The target is a HicA family toxin of a type II toxin-antitoxin system, from a Chloroflexota bacterium, and the sequence used here may cover just one domain. The binder is a nanobody of 112 residues.

Target sequence: MPRRPRVTGRKVAKVLEKAGFILSRTRGSHHIYRHPESGRRVTVPVHRGRIIPPGTLANILRQAGLNWEDFEGLL

Starting nanobody: EVQLVESGGGLVQAGGSLRLSCVASGILSDSDHLAWYRQPPGNERDWVATIFGTYKLYADSVKGRFTVSRDNAKNTLYLQMNSLEPEDTATYYCWDRNRKIWGQGTLVTVSS

Here is the predicted structure of the unmutated complex.
């Protein structure tokens, strides 16, 4: 299995924007992104300086329809 | 100004394949969010697939059967459609989100 990248919520948010997601709503530290064409919604916890836990990152990618290769290519 | 022109539509039997093309009149870049939509007769336009750089996303109804791709040398977006079903009958449109432009569409008819 490839190594999981260690990234912050802000970095994940940037990847989602590159993949065409648009910030729809913010509820506290939770930034909710929506993909206009597909209708997918992804919630990203954004905490200053914190690395997203690996399980949380995997779930975010699944919600976004990204595999790990897609994610790494958009970093 | 960029214009999009689709081609490759036609009549095909169920189980068959078609490849649609969308040729841009200007230069497309990897920063463009390009998509295919389809409009079945008498229905609303539905999203089919999106491509941005190497990232590809598909509607559940076409996943595993359709493949979106791009040929940078030809300024062309493709939709390879395999294992076609009558429910895939629609006018297919190319969409550039960044420029907010649609192509004119190409009709695909899948007969049983």
């Amino acid at each position: 299995m490839p190594r999981r990248p260690r990234v912050t919520g802000r970095k994940v948010a940037k990847v989602l924007e590159k993949a065409g997601f648009i910030l729809s709503r913010t509820r506290g530290s939770h930034h909710i992104y929506r993909h206009p064409e597909s209708g997918r919604r992804v919630t990203v916890p954004v905490h200053r300086g914190r690395i997203i836990p690996p399980g949380t990152l995997a779930n975010i990618l699944r919600q976004a329809g990204l595999n790990w290769e897609d994610f790494e290519g958009l970093l | 100004e960029v214009q999009l022109v689709e081609s490759g539509g036609g009549l095909v039997q169920a189980g068959g394949s078609l490849r649609l093309s969308c040729v841009a009149s200007g230069i497309l870049s990897d920063s463009d969010h390009l998509a295919w939509y389809r409009q079945p007769p008498g229905n609303e336009r539905d999203w089919v697939a999106t491509i941005f750089g190497t990232y590809k996303l598909y509607a559940d109804s076409v996943k595993g059967r359709f493949t979106v791709s791009r040929d940078n040398a030809k300024n062309t977006l493709y939709l390879q459609m395999n294992s076609l079903e009558p429910e895939d009958t629609a006018t297919y449109y190319c969409w550039d989100r960044n420029r907010k432009i649609w192509g004119q569409g190409t009709l695909v008819t899948v007969s049983s």

Numbering runs sequentially along each chain and follows no antibody scheme. The site on the target combines helical residues such as Lys18, Ala19, Ala64 and Asp70, the strand residues His35 and Arg40, and loop residues including Gly20, Pro36, Glu37, Ser38, Gly65 and Leu66. The nanobody meets it with its three CDR loops and part of its framework.

Every structure here is a computed model, and every binding effect is a prediction from such models, not a measurement. Each variant adds one mutation to the running best, which at first is the starting nanobody.

## Variant 1: Y55R

The binder's Tyr55, in CDR2, lies against the target's Ala19, Leu66 and Asp70 and hydrogen-bonds to the backbone of Ala64. Set against the running best, Y55R is predicted to underperform.

The variant has no reliably modelled binding mode. Arginine could in principle pair with Asp70, but a flexible, charged chain is probably a poor substitute for a broad ring over the nonpolar Ala19 and Leu66.

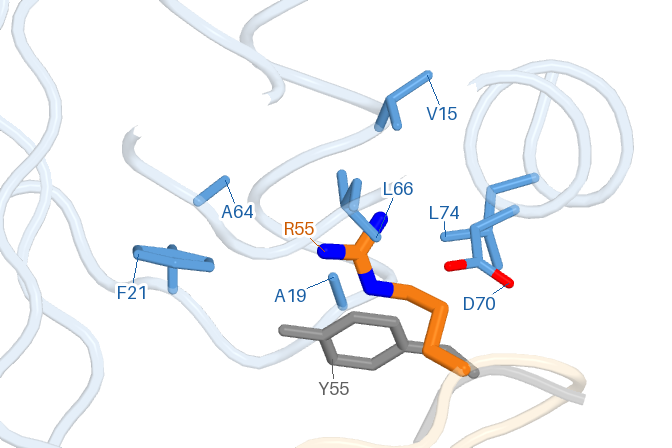
Y55R laid onto the earlier design's pose near target Ala19, Leu66 and Asp70, with the old side chain gray, the new one orange and target residues blue. Here and below, any dashes link polar atoms that lie close in one sampled model; the text follows the consensus of the predictions, so the two can differ.

## Variant 2: L57F

Leu57, also in CDR2, nestles against the target's His35, Arg40 and Gly65. With L57F, predicted binding goes down.

No convincing complex emerges. Phenylalanine is hydrophobic too, so the likely problem is shape: a flat, rigid ring may not settle where leucine's forked tip does.

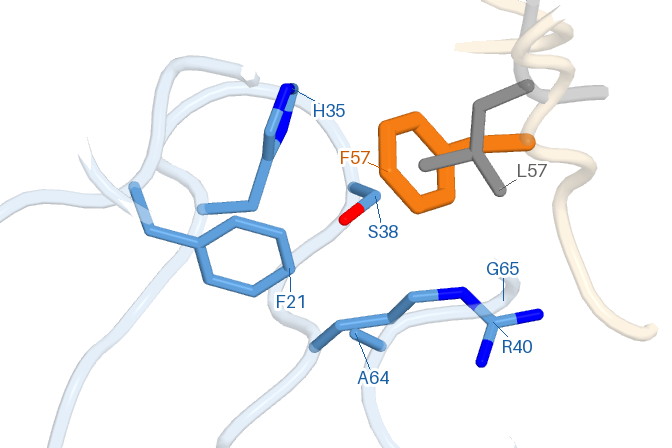
L57F beside target His35, Arg40 and Gly65.

## Variant 3: H33K

In CDR1, His33 rests on the target's Gly20 and hydrogen-bonds to its backbone. It seems from the prediction that the H33K variant binds less strongly than the running best.

Its placement on the target is uncertain. Glycine leaves the backbone exposed, and a compact ring that can both pack and hydrogen-bond plausibly suits that surface better than a long, mobile lysine.

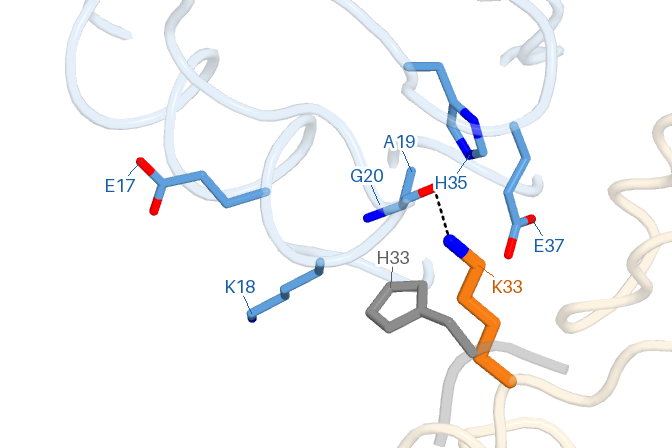
H33K with target Lys18, Ala19 and Gly20.

## Variant 4: F52W

Phe52 of CDR2 leans on the target's Lys18, whose hydrocarbon stem can support an aromatic ring. Assessed in the model, the F52W binder underperforms the running best.

The prediction does not settle on a pose. The larger indole ring may crowd the target helix, though there are no dependable contacts to confirm this.

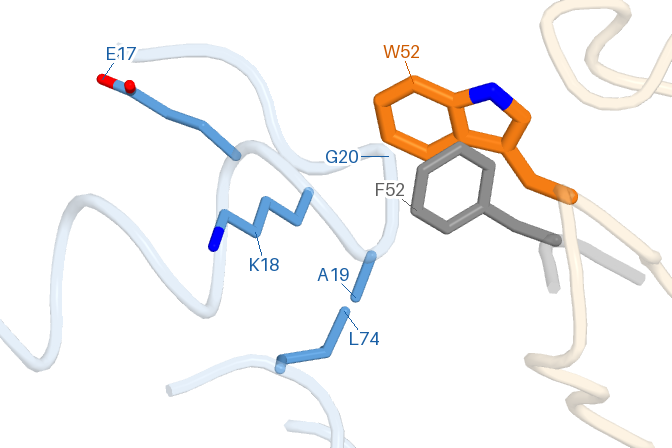
F52W near target Lys18, Ala19 and Leu74.

## Variant 5: L57Y

This mutation returns to the binder's Leu57 and its contacts with target His35, Arg40 and Gly65. The predicted standing of L57Y is below the running best.

Again the complex cannot be modelled with confidence. Tyrosine adds a hydroxyl that might reach a polar neighbor, but it probably shares phenylalanine's mismatch in shape.

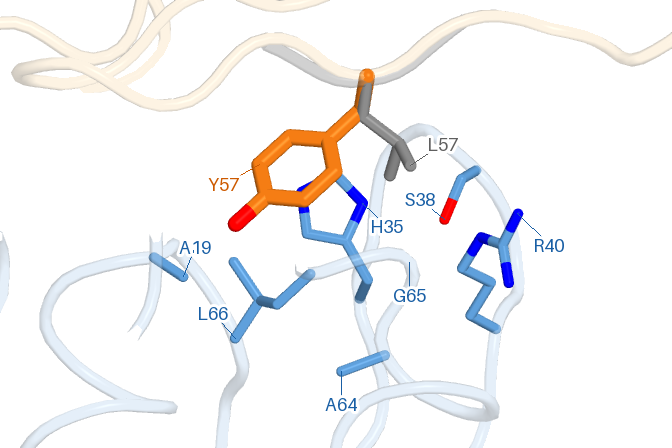
L57Y laid onto the earlier design's pose, near target His35, Arg40 and Gly65.

## Variant 6: W95Y

Trp95, at the base of CDR3, only grazes the target's Glu37. With W95Y, computed binding goes down.

No trustworthy pose is found, which is more than so light a contact would explain. Tryptophan may support the CDR3 loop or offer its ring NH to Glu37 in a way tyrosine cannot copy.

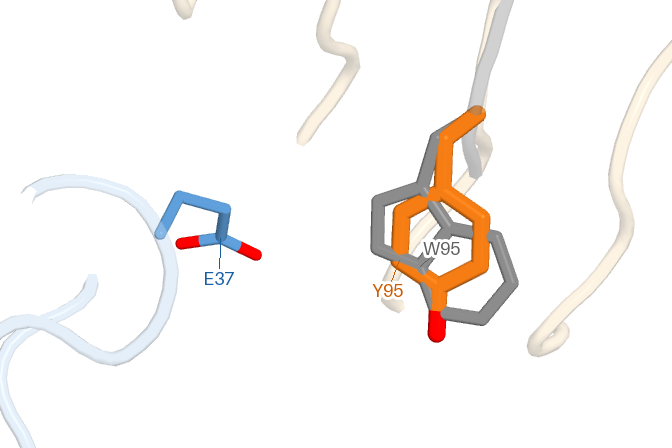
W95Y laid onto the earlier design's pose, beside target Glu37.

## Variant 7: Y55W

Here tryptophan replaces the binder's Tyr55, which covers target Ala19, Leu66 and Asp70 and bonds to the Ala64 backbone. The Y55W variant appears, in the model, to bind about as strongly as the running best.

Trp55 keeps those packing partners, adds Phe21, His35 and Gly65, and shifts its hydrogen bond to the Gly65 backbone. Elsewhere, the binder's His33 gains a hydrogen bond to the target's Ala19 backbone, and Thr54 gains one to Asp70. A large aromatic with a hydrogen-bond donor seems sufficient here, but extra contacts do not guarantee a gain. The starting design remains the running best.

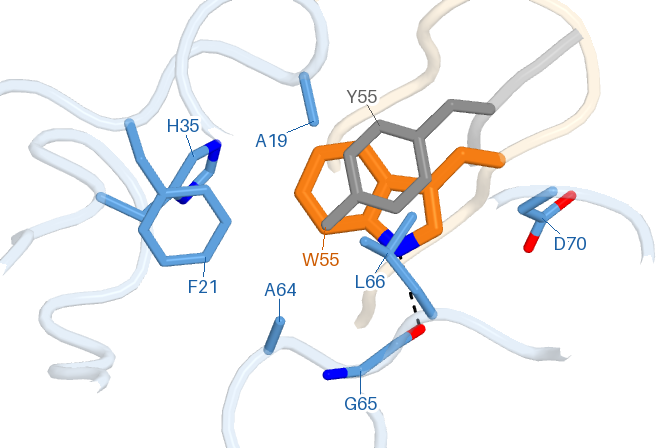
Y55W among target Ala19, Phe21, His35, Gly65, Leu66 and Asp70.

## Variant 8: D32Y

Asp32 sits in CDR1 and makes no lasting contact with the target. On assessment, the D32Y binder is predicted to outperform the running best by a wide margin.

Tyr32 has no steady target contact either. The changes appear elsewhere: the binder's Thr54 hydrogen-bonds to target Asp70, and its Trp95 to Glu37. The effect is probably indirect, perhaps through a better-seated CDR1, although the contacts do not reveal the mechanism. D32Y is carried forward.

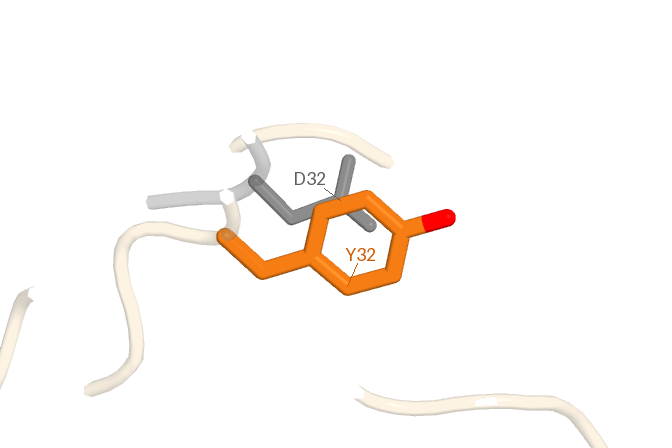
D32Y, with no target residue close enough to be drawn.

## Variant 9: R97S

Arg97 in CDR3 forms a salt bridge with the target's Glu37, hydrogen-bonds to the Gly20 backbone and lies along Gly20, Pro36 and Glu37. Against the running best, R97S is predicted to fall far short.

The model no longer places the nanobody with any certainty. Serine is short and neutral, so it presumably loses both the charge pairing and the reach that lets arginine bridge neighboring target loops.

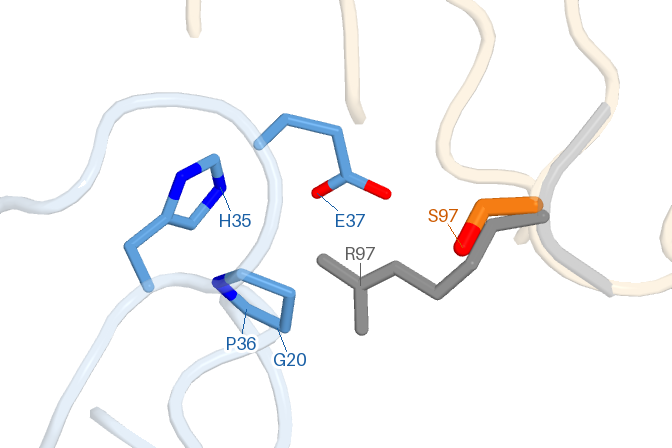
R97S laid onto the earlier design's pose, near target Gly20, Pro36 and Glu37.

## Variant 10: N98D

The next CDR3 residue, Asn98, has no persistent partner on the target. With N98D, predicted binding goes up.

Asp98 also stays clear of the target, and the binder's Tyr55 stops packing against target Asp70. These contacts do not explain the gain. The new negative charge might steady the loop or complement the target's overall positive charge. N98D joins D32Y in the running best.

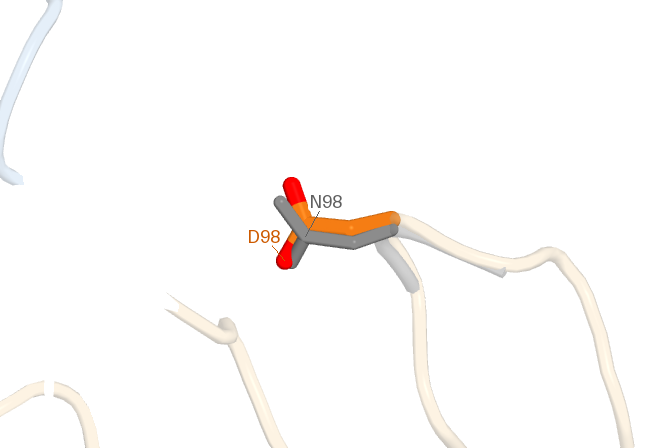
N98D, with no target residue near enough to show.

## Variant 11: L28I

Leu28, in CDR1, does not steadily touch the target. It seems the L28I variant binds about as strongly as the running best, going by the prediction.

Ile28 likewise stays out of the interface. Exchanging similar hydrophobic side chains at this spot probably changes little, and the mutation is not kept.

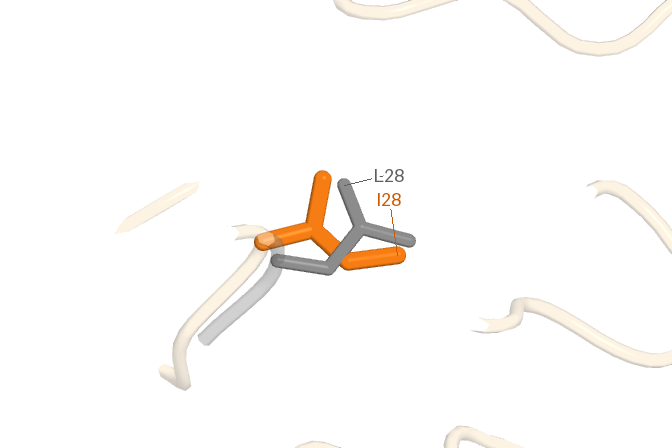
L28I, with no target residue within drawing range.

## Variant 12: Y55H

In the running best, Tyr55 sits on target Ala19, Gly65 and Leu66 and retains its hydrogen bond to the Ala64 backbone. Assessed computationally, the Y55H binder greatly underperforms the running best.

It yields no dependable pose. Histidine is aromatic and can donate a hydrogen bond, but it is smaller and more polar. Together with the arginine and tryptophan variants, this suggests that the patch needs a large, mostly nonpolar ring.

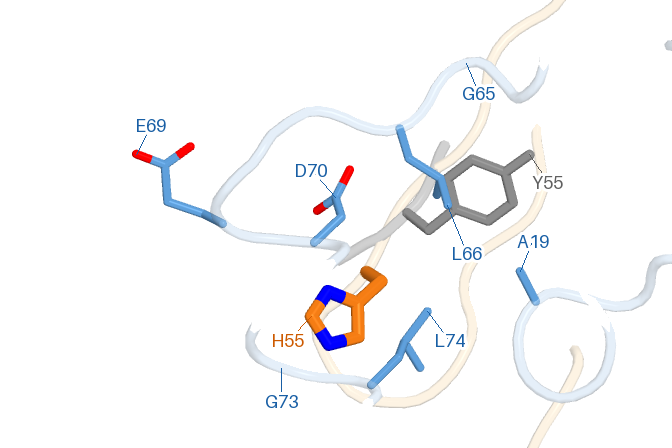
Y55H near target Ala19, Gly65, Leu66 and Asp70.

## Variant 13: L57W

The binder's Leu57 still fills the space by target His35, Arg40 and Gly65. The predicted standing of L57W is far below the running best.

The binding mode is left unresolved. Tryptophan is bulkier still than phenylalanine or tyrosine and probably departs even further from the shape this spot accepts.

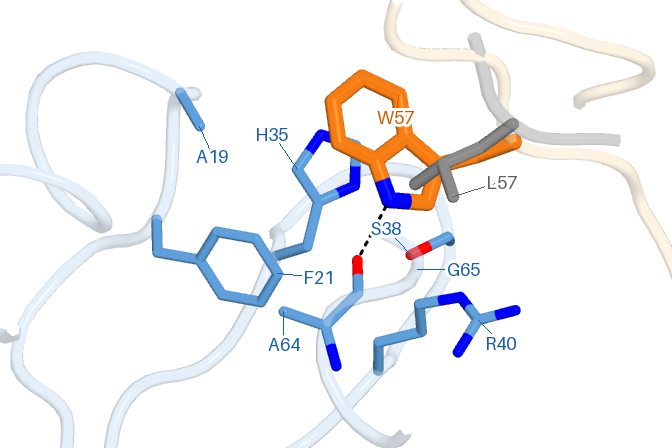
L57W beside target His35, Arg40 and Gly65.

## Variant 14: L57I

Isoleucine has the same atoms as the binder's Leu57, which contacts target His35, Arg40 and Gly65, but it branches closer to the backbone. With L57I, modelled binding goes down sharply.

This variant does have a pose to inspect. Ile57 touches the target's Ser38 and Arg40 and loses His35 and Gly65. Matching size and hydrophobicity is apparently not enough, and all the substitutions here point to a need for leucine's particular geometry.

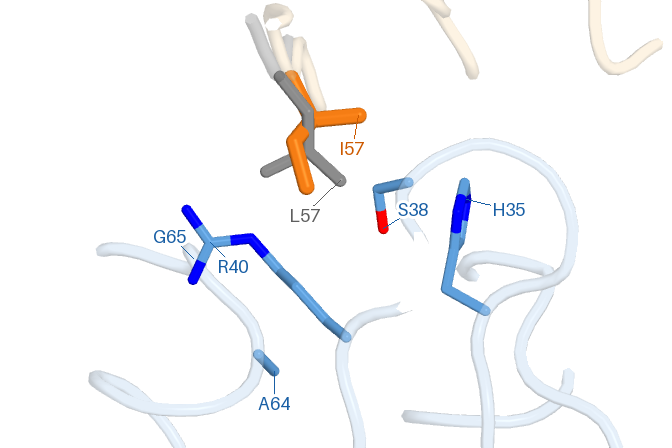
L57I with target His35, Ser38, Arg40 and Gly65.

## Variant 15: R97Y

Tyrosine takes the place of the binder's Arg97, which pairs with target Glu37, bonds to the Gly20 backbone and packs against Pro36. The R97Y variant is expected to bind much less strongly than the running best.

No credible arrangement of the complex results. Tyrosine offers bulk and a hydroxyl but no charge. Since both a small and a large neutral residue fare badly, the salt bridge and arginine's flexible reach are the likely requirements.

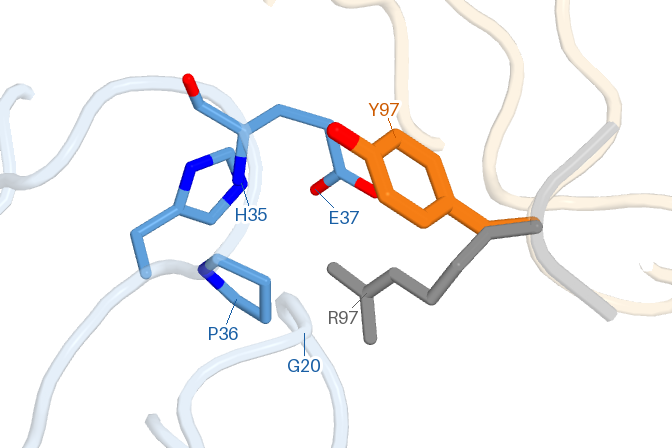
R97Y laid onto the earlier design's pose, near target Gly20, Pro36 and Glu37.

## Variant 16: W95T

Since D32Y, the binder's Trp95 has been hydrogen-bonded to the target's Glu37. When W95T is assessed, the binder is predicted to trail the running best by a long way.

The model cannot position it reliably. Threonine is probably too short to reach Glu37 and removes much of the bulk beneath CDR3. As tyrosine also falls short, the indole ring itself seems to matter.

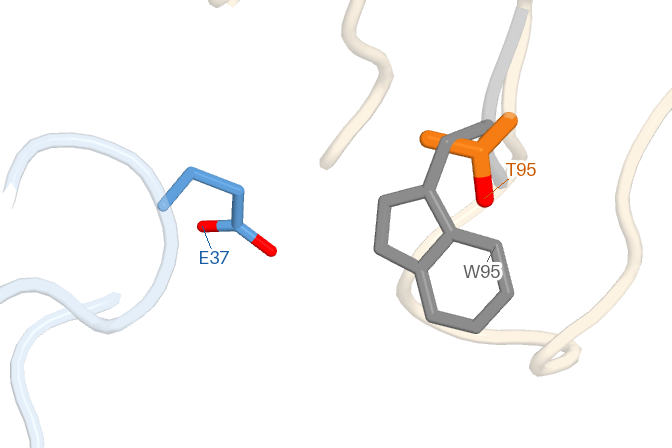
W95T laid onto the earlier design's pose, beside target Glu37.

## Variant 17: T50F

Thr50, in CDR2, makes contact with the target's His35. Set against the running best, T50F is predicted to outperform it.

Phe50 keeps His35 and extends to Glu37, while the binder's His33 loses its hydrogen bond to the Gly20 backbone. The ring probably covers surface that threonine leaves open, and that seems to outweigh the loss. T50F is kept.

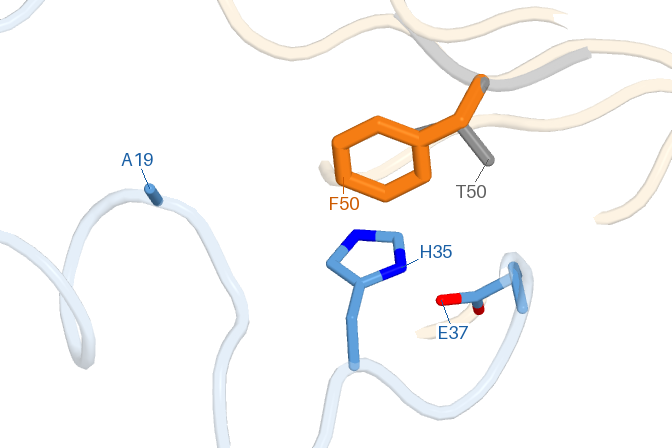
T50F with target Ala19, His35 and Glu37.

## The resulting design

The overall best carries D32Y, T50F and N98D. Its interface is modelled with confidence, and it is predicted to bind far better than the starting nanobody.

Final nanobody: EVQLVESGGGLVQAGGSLRLSCVASGILSDSYHLAWYRQPPGNERDWVAFIFGTYKLYADSVKGRFTVSRDNAKNTLYLQMNSLEPEDTATYYCWDRDRKIWGQGTLVTVSS

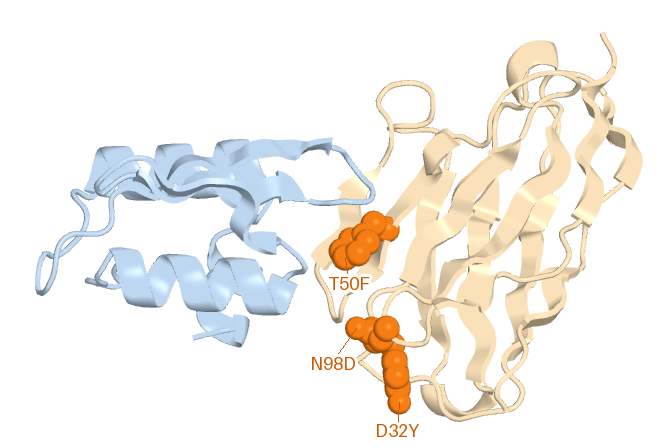
The whole final complex, with the target pale blue, the binder pale orange and the side chains that differ from the start as orange spheres.

## What this target wants

The predictions favor a binder that surrounds the target's Glu37. Arg97 supplies the opposite charge, Trp95 a hydrogen bond, and Phe50 and the framework's Tyr37 and Trp47 aromatic packing.

In CDR2, they favor a large aromatic, tyrosine or tryptophan, at binder position 55 over target Ala19, Gly65 and Leu66, with Thr54 bonding to Asp70 nearby. Position 57 does best as leucine against target His35, Arg40 and Gly65. Phe52 covers target Lys18, Ala19 and Leu74, while CDR1's His33 rests on Gly20 and, in the final model, bonds to the Lys18 backbone. Away from direct contact, tyrosine at 32 and aspartate at 98 are favored, so neighbors of interface residues deserve attention too.

The models argue against aromatics or isoleucine at binder position 57, arginine or histidine at 55, tryptophan at 52 and lysine at 33. They also disfavor serine or tyrosine at 97, and tyrosine or threonine at 95. Among the contacting positions tested, added bulk is predicted to help only at 50, where phenylalanine spans the target's His35 and Glu37.